# Designing a minibinder against ribosomal protein bL21

The target is large ribosomal subunit protein bL21, from Bacteria candidate phyla.

Target sequence: MFAVVDMKGFQERVSEGQKIRIPRLKEETGAKVVFEQVLLLSKDSAVTVGTPTVAGASVEAKVLEHTRGDKIRVVKQRRRKRYRRVKGHRQEYTEIEIVKIAV

Starting binder sequence: GEKAYPGMTDDEVILIARALRKYARKVLKEVKKAKSKKARKKIKKQFRRMMRTLRRILIDGMRSSSPEAKAEAKKFEKLMREVINQ

Predicted complex (target, then binder):
């Protein structure tokens, strides 16, 4: 059984017990979050496509931790010289555990 | 401990591709019945939003090259393009 869920603009396939990293949520570590925007549900060899969501379906997740990703280079190009200036940036993420796919 | 996130089986791919094709067929019917260009554009915009995610999930879930699974996905892709081209 799995669901395709929209988690505040981040869409991904999820299964119960799965740990995934998504863009930073506002909820604190240990909090439970419920996502109701279920786009597709696959259960017992049956697939339901939402119109736009699957009615009565939801995904409960637990916030495990907030993290920052690896440093990436942000390139700003200037035309006057042949060299480029690079800035460091780190994306913020939240690791969640999928506790339950409710139908 | 983290549970491995398995790819989809060929049977799951086929079932999802058929469900998506059925959904696209319904949308195609609705687009063809639309009374205005504005209504048609709205239906297609919603359809494209759904397909951006669900098509990606289908393609990512296909790890084997089963001819049957590929054929079903191809049938869905063709119908999806027909909806968009209305």
């Amino acid at each position: 059984m799995f669901a395709v869920v929209d988690m505040k603009g981040f869409q991904e396939r999820v299964s119960e017990g799965q740990k995934i990293r998504i863009p930073r949520l506002k909820e604190e570590t240990g909090a439970k979050v419920v996502f109701e925007q279920v786009l597709l549900l696959s259960k017992d060899s049956a697939v339901t496509v939402g119109t736009p969501t699957v009615a009565g379906a939801s995904v409960e997740a637990k916030v495990l931790e907030h993290t920052r990703g690896d440093k990436i280079r942000v390139v700003k190009q200037r035309r006057r010289k042949r060299y480029r200036r690079v800035k460091g940036h780190r994306q913020e993420y939240t690791e969640i555990e999928i506790v339950k796919i409710a139908v | 401990g983290e549970k491995a996130y398995p790819g989809m089986t060929d049977d799951e791919v086929i079932l999802i591709a058929r469900a998506l094709r059925k959904y696209a067929r319904k949308v195609l019917k609705e687009v063809k019945k639309a009374k205005s260009k504005k209504a048609r554009k709205k239906i297609k915009k919603q359809f494209r939003r759904m397909m951006r995610t669900l098509r990606r999930i289908l393609i990512d879930g296909m790890r084997s090259s089963s001819p049957e699974a590929k054929a079903e996905a191809k049938k869905f892709e063709k119908l999806m393009r027909e909806v968009i081209n209305q």

All structures and outcomes here are computed predictions, not laboratory measurements.

## 1. Glu2Trp

How does the binder substitution Glu2Trp change affinity for the target? It is predicted to make essentially no difference.

In the binder's opening loop, Glu2 has no stable partner, whereas tryptophan lies against target Arg21. The added contact brings no evident benefit, so the starting sequence remains the template, meaning the best design so far.

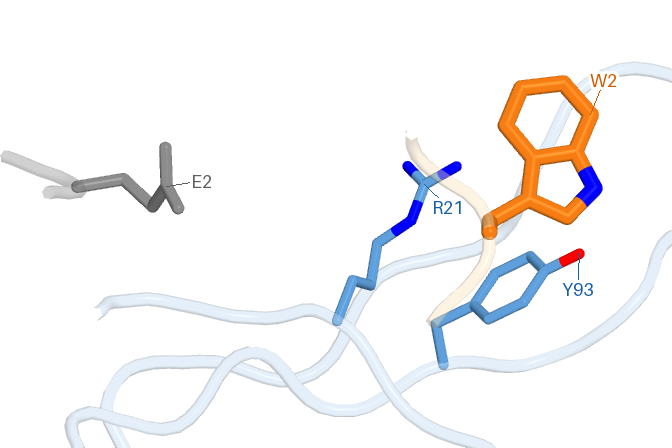
Glu2Trp near target Arg21 and Tyr93, with the old binder overlaid on the new pose, the old side chain gray, the new one orange and target residues blue. Dashes in these pictures mark polar contacts in a single prediction; the text counts only contacts that most of the models share.

## 2. Tyr5Glu, Ile16Phe and Leu20Lys

Tyr5Glu, Ile16Phe and Leu20Lys: keep or toss? Toss; predicted binding is far worse.

In the template, loop residue Tyr5 meets target Arg13. On helix 1, Ile16 touches target Phe2 and Val47, and Leu20 covers target Val49. The mutant cannot be placed reliably, so its contacts are unknown. Extra bulk and charge may disrupt this hydrophobic patch, but no single substitution can be blamed.

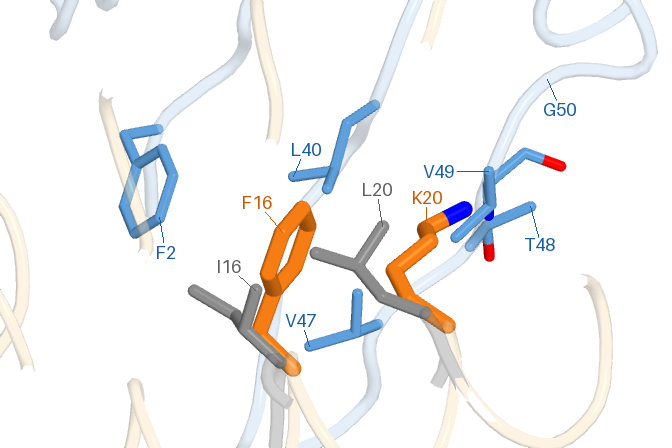
Ile16Phe and Leu20Lys overlaid on the earlier pose, near target Phe2, Leu40, Val47 and Val49.

## 3. Leu20Ala

Would Leu20Ala bind any differently from the template? Yes, it is expected to bind much more weakly.

Leucine reaches from helix 1 to target Val49, which alanine only grazes. Binder Leu54 also loses contact with target Val4, suggesting that Leu20 supports the hydrophobic packing of both helices.

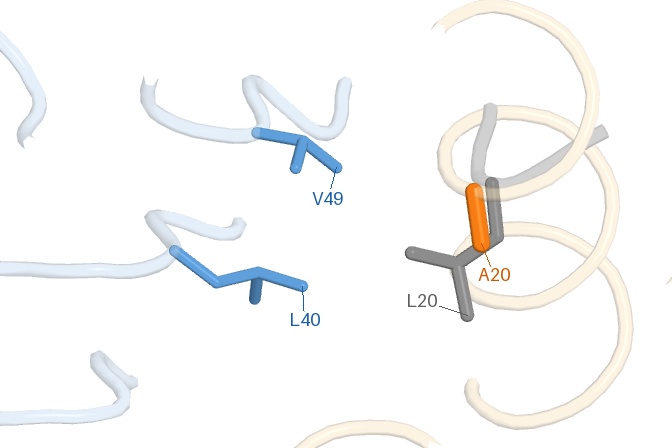
Leu20Ala beside target Leu40 and Val49.

## 4. Leu15Pro

What does Leu15Pro do to affinity? It raises predicted affinity, and this mutant becomes the template.

Both leucine and proline rest against Ser45 in a target loop, so the contacts do not explain the gain. Proline often destabilizes helices, but its rigidity may suit this spot early in helix 1.

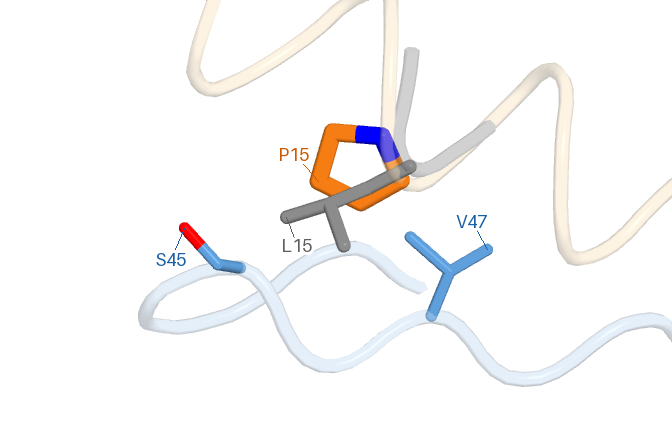
Leu15Pro beside target Ser45 and Val47.

## 5. Pro15Val and Arg52Tyr

Are Pro15Val and Arg52Tyr worth keeping? No; modelled binding worsens sharply.

Valine touches target Val47 where proline touched target Ser45, and binder Tyr5 loses its packing against target Glu12. Position 52, on helix 2, has no lasting target contact in either form. Losing proline is a plausible cause, though the pair is not separated.

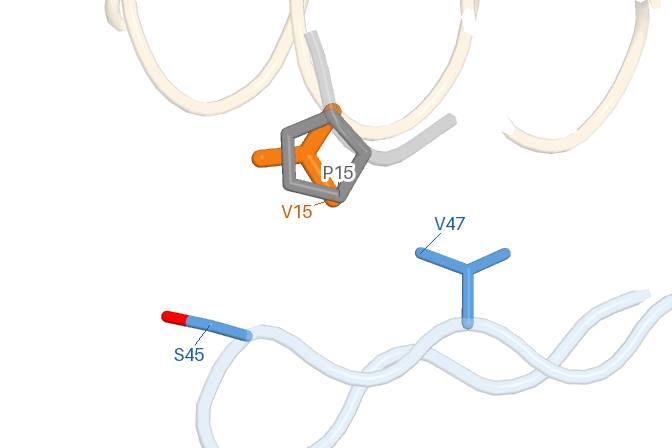
Pro15Val beside target Ser45 and Val47.

## 6. Ala4Tyr and Met50Leu

Would Ala4Tyr with Met50Leu alter binding? Yes, it is predicted to be stronger, and both enter the template.

On helix 2, Met50 lies against target Gly50 and Pro52, while leucine meets target Leu39, perhaps a better hydrophobic match. Binder position 4 has no stable target partner before or after, and binder Tyr5 loses its packing against target Arg13. The credit belongs to the pair.

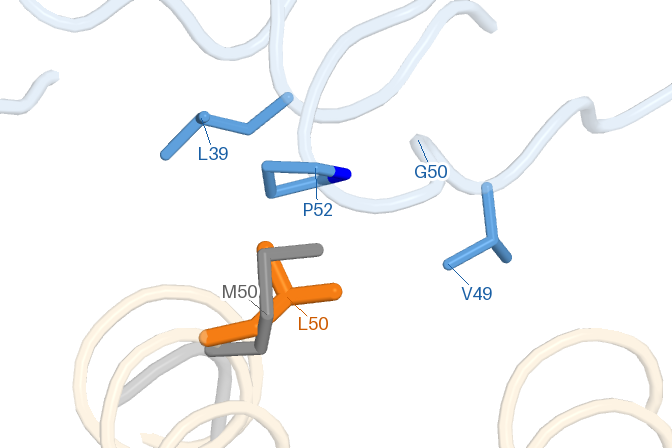
Met50Leu among target Leu39, Val49, Gly50 and Pro52.

## 7. Glu12His and Ile57Asn

How do the binder substitutions Glu12His and Ile57Asn affect affinity? They lower computed affinity greatly, so the template stands.

Histidine retains the helix 1 contact with target Phe2. On helix 2, Ile57 nestles against target Val4, Glu12 and Arg13; asparagine keeps the first two and forms a backbone hydrogen bond with the third. Binder Leu58 gains target Phe2, but binder Met8 loses it, and binder Arg56 loses its hydrogen bond to the target Gln11 backbone. Burying a polar amide may cost more than the new bond returns.

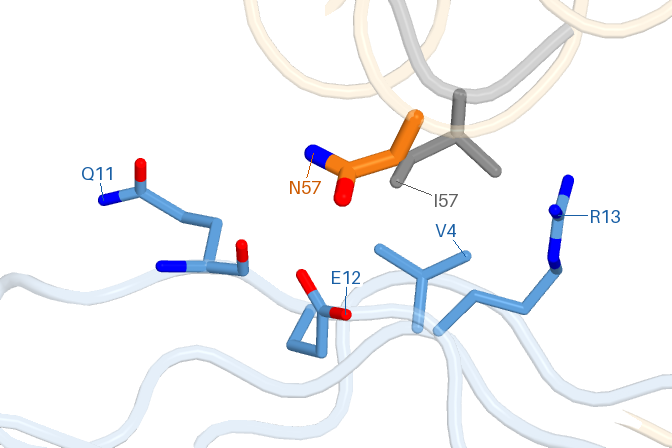
Ile57Asn among target Val4, Gln11, Glu12 and Arg13.

## 8. Leu50Ile and Arg56Leu

Leu50Ile with Arg56Leu: keep or toss? Toss; expected binding falls steeply.

Isoleucine contacts target Thr51 and Pro52 instead of Leu39. Leucine's side chain cannot replace the hydrogen bond from binder Arg56 to the target Gln11 backbone. Binder Met8 also loses target Phe2, and binder Ile57 loses target Glu12 and Arg13. Either substitution could be unsettling helix 2.

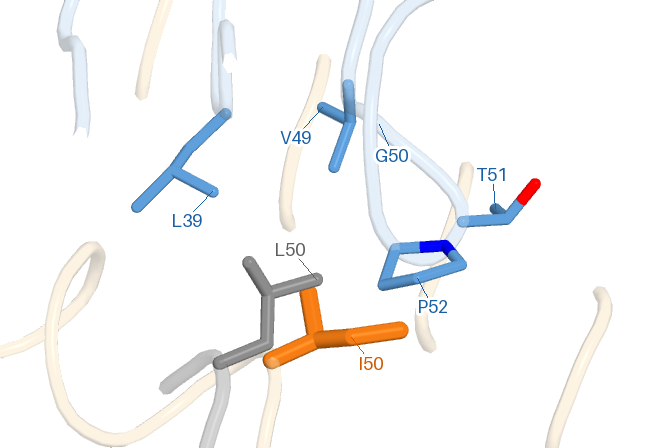
Leu50Ile near target Leu39, Thr51 and Pro52.

## 9. Tyr5Trp and Glu12Ala

Would a binder with Tyr5Trp and Glu12Ala hold the target differently? Yes, far more weakly in the prediction, so neither is kept.

Tyrosine's hydrogen bond to target Glu12 gives way to tryptophan packing against target Phe2, Arg13 and Gln18. Alanine drops the glutamate's contact with target Phe2. Binder Pro6 loses its backbone hydrogen bond to target Arg13, and binder Pro15 leaves target Ser45. The larger ring's contacts apparently do not offset these losses.

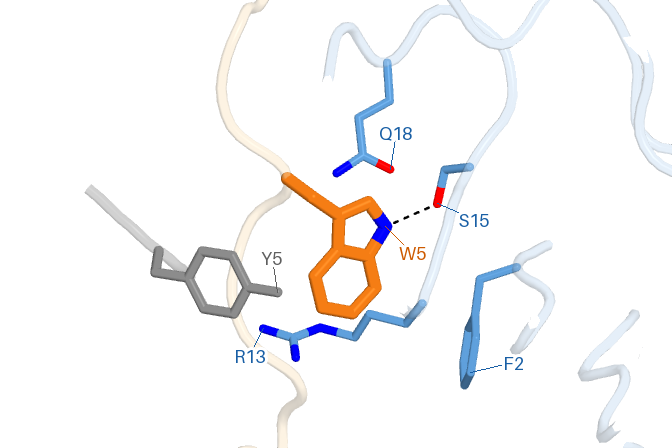
Tyr5Trp near target Phe2, Arg13 and Gln18, with the old binder overlaid on the new pose.

## 10. Ile16Val, Tyr23His and Thr53Ile

How do Ile16Val, Tyr23His and Thr53Ile change affinity? They raise modelled affinity, and all three join the template.

On helix 1, Val16 keeps target Phe2 and Val47, while His23 keeps target Val49 but gives up target Thr51. On helix 2, Ile53 meets target Gln11 and Leu39, as threonine did. Binder Tyr5 gains target Ile20. Nonpolar isoleucine may suit target Leu39 better than threonine does, though its contribution is not isolated.

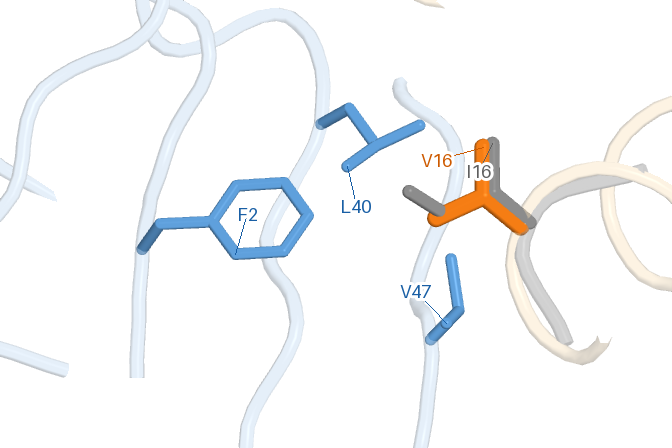
Ile16Val beside target Phe2, Leu40 and Val47.

## 11. Met8Ala, Asp11Glu and Leu54Phe

Should Met8Ala, Asp11Glu and Leu54Phe stay or go? They go; predicted binding worsens.

Trimming loop residue Met8 removes its contacts with target Phe2 and Arg13. Either acid at binder position 11 merely brushes target Ser45. On helix 2, Phe54 keeps target Val4 and Leu40 and adds target Leu39 and Val49.

New contacts form elsewhere, including salt bridges to target Arg13 and Asp6. However, binder Tyr5 loses target Glu12 and Ile20, and binder Pro6 loses its backbone hydrogen bond. The loop's losses may outweigh the gains.

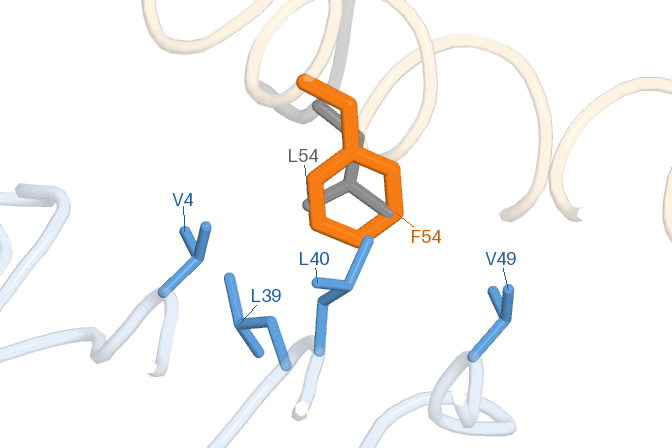
Leu54Phe among target Val4, Leu39, Leu40 and Val49.

## 12. Ile57Val and Leu58Phe

Would Ile57Val with Leu58Phe bind differently from the template? Yes, computed binding is weaker, and the pair is dropped.

Valine preserves isoleucine's contacts with target Val4, Glu12 and Arg13. Next along helix 2, Leu58 has no consistent partner, whereas phenylalanine reaches target Phe2, Val4, Arg13 and Leu40. These added contacts do not explain the decline.

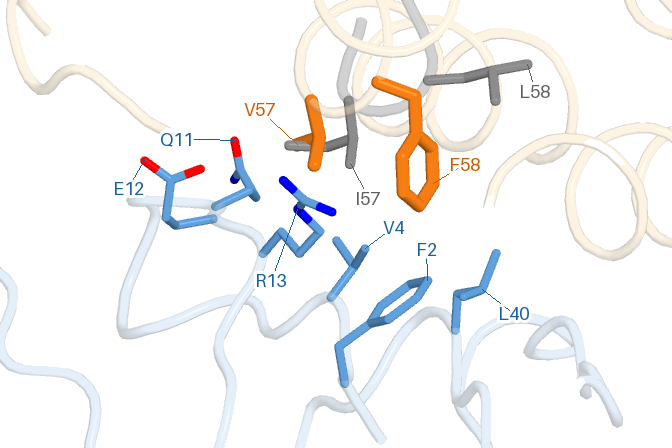
Ile57Val and Leu58Phe near target Phe2, Val4, Glu12, Arg13 and Leu40.

## 13. Ala39Glu, Leu58Phe and Glu77Met

What happens to affinity with Ala39Glu, Leu58Phe and Glu77Met? It is predicted to fall, leaving the template unchanged.

Binder positions 39 (helix 2) and 77 (helix 3) make no sustained target contact in either form. Binder Phe58 meets target Phe2, Val4 and Leu40, and binder Tyr5 loses target Ile20. Phenylalanine, shared with the previous mutant, is a reasonable suspect.

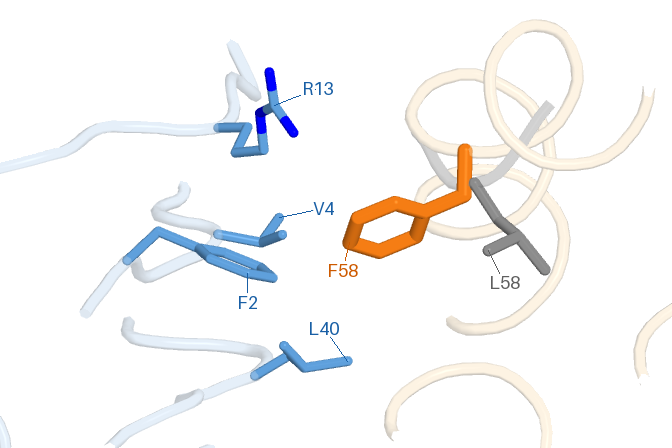
Leu58Phe in the triple mutant, near target Phe2, Val4, Arg13 and Leu40.

## 14. Leu58Phe

Leu58Phe alone: keep or toss? Toss; it is enough by itself to weaken modelled binding.

The ring again lies against target Phe2, Val4 and Leu40. Binder Arg56 trades its hydrogen bond to the target Gln11 backbone for another to the same residue, and binder Tyr5 loses target Ile20. Accommodating the ring may shift neighbors that were already well placed.

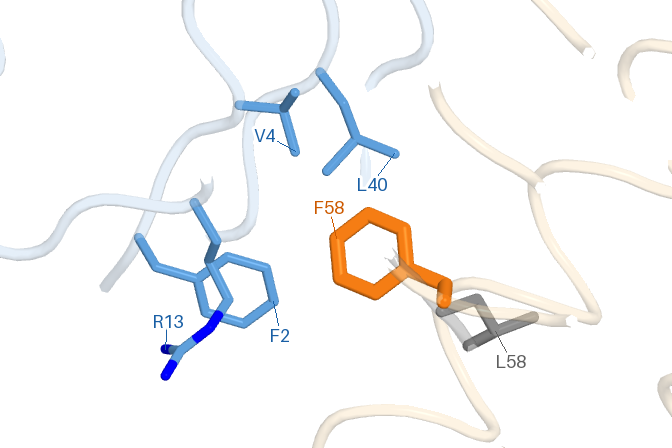
Leu58Phe near target Phe2, Val4, Arg13 and Leu40.

## 15. Pro6Ala, Lys22Arg and Ile57Val

Would Pro6Ala, Lys22Arg and Ile57Val make binding any different? No, it is expected to stay about the same, so the template stands.

Alanine preserves the loop's backbone hydrogen bond to target Arg13, which evidently does not require proline. Binder position 22 gains no partner. Binder Val57 keeps target Val4 and Arg13 but loses target Glu12, and binder Tyr5 loses target Ile20, with little apparent net cost.

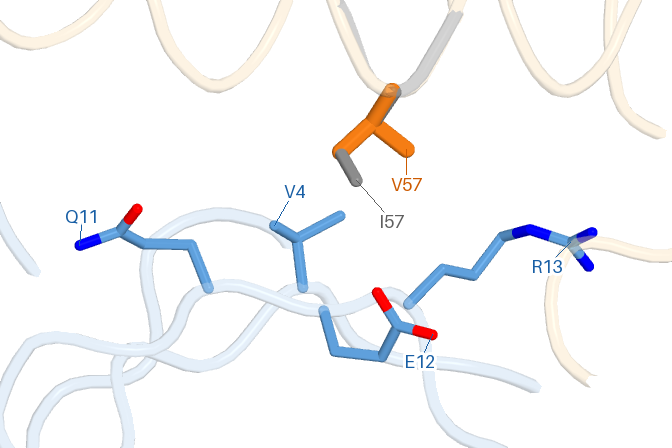
Ile57Val among target Val4, Gln11, Glu12 and Arg13.

## 16. Lys22Arg

How does Lys22Arg alone change affinity? Predicted affinity is essentially unchanged, and the substitution is not adopted.

Both side chains are positively charged, and neither makes a lasting target contact from this helix 1 position, which probably explains the tolerance.

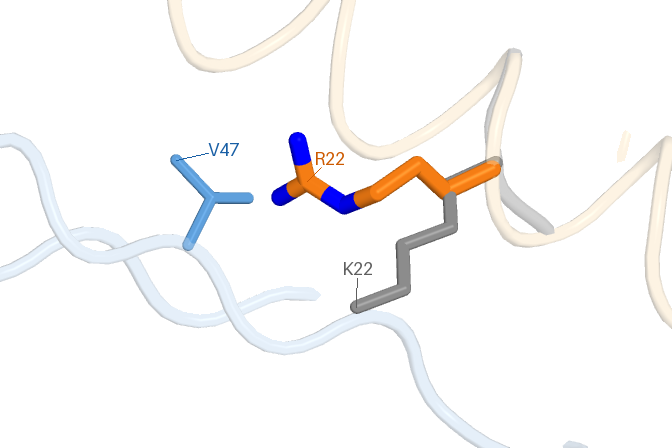
Lys22Arg with target Val47.

## What this target wants from a binder

The best design is mutant 10, carrying Ala4Tyr, Leu15Pro, Ile16Val, Tyr23His, Met50Leu and Thr53Ile. It is predicted to bind far better than the start, with a confidently modelled interface.

Final sequence: GEKYYPGMTDDEVIPVARALRKHARKVLKEVKKAKSKKARKKIKKQFRRLMRILRRILIDGMRSSSPEAKAEAKKFEKLMREVINQ

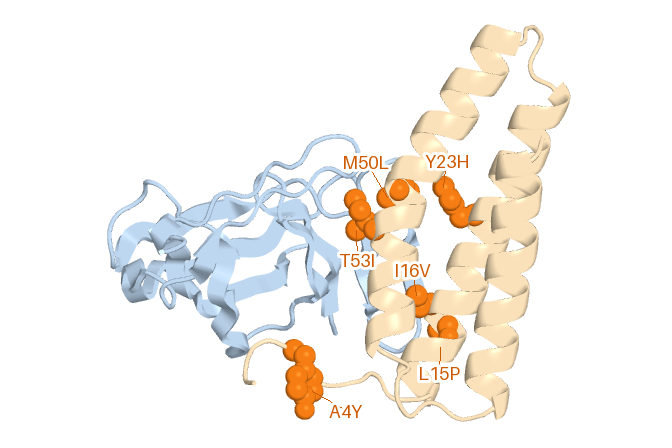
The final complex, with the target pale blue, the binder pale orange and side chains that differ from the start as orange spheres.

The predictions favor mostly medium-sized nonpolar side chains laid against the target's strands. On helix 1, Val16 and Ala19 cover target Val47, Leu20 and His23 cover target Val49, and proline is preferred to leucine beside target Ser45. On helix 2, Leu50 and Ile53 share target Leu39, Leu54 meets target Val4 and Leu40, and Ile57 spans target Val4, Glu12 and Arg13.

Around this core, the favored design has binder Met8 and Glu12 against target Phe2, and binder Tyr5 against target Glu12 and Ile20. Hydrogen bonds link the binder Pro6 backbone to target Arg13, and binder Arg56 to the target Gln11 backbone.

In the binder, the predictions most directly disfavor alanine at 20 and phenylalanine at 58. Combined substitutions also caution against a polar residue at 57, replacing Tyr5 or Arg56, or shortening Met8. Extra contacts do not ensure better predicted binding, especially when existing ones are disturbed.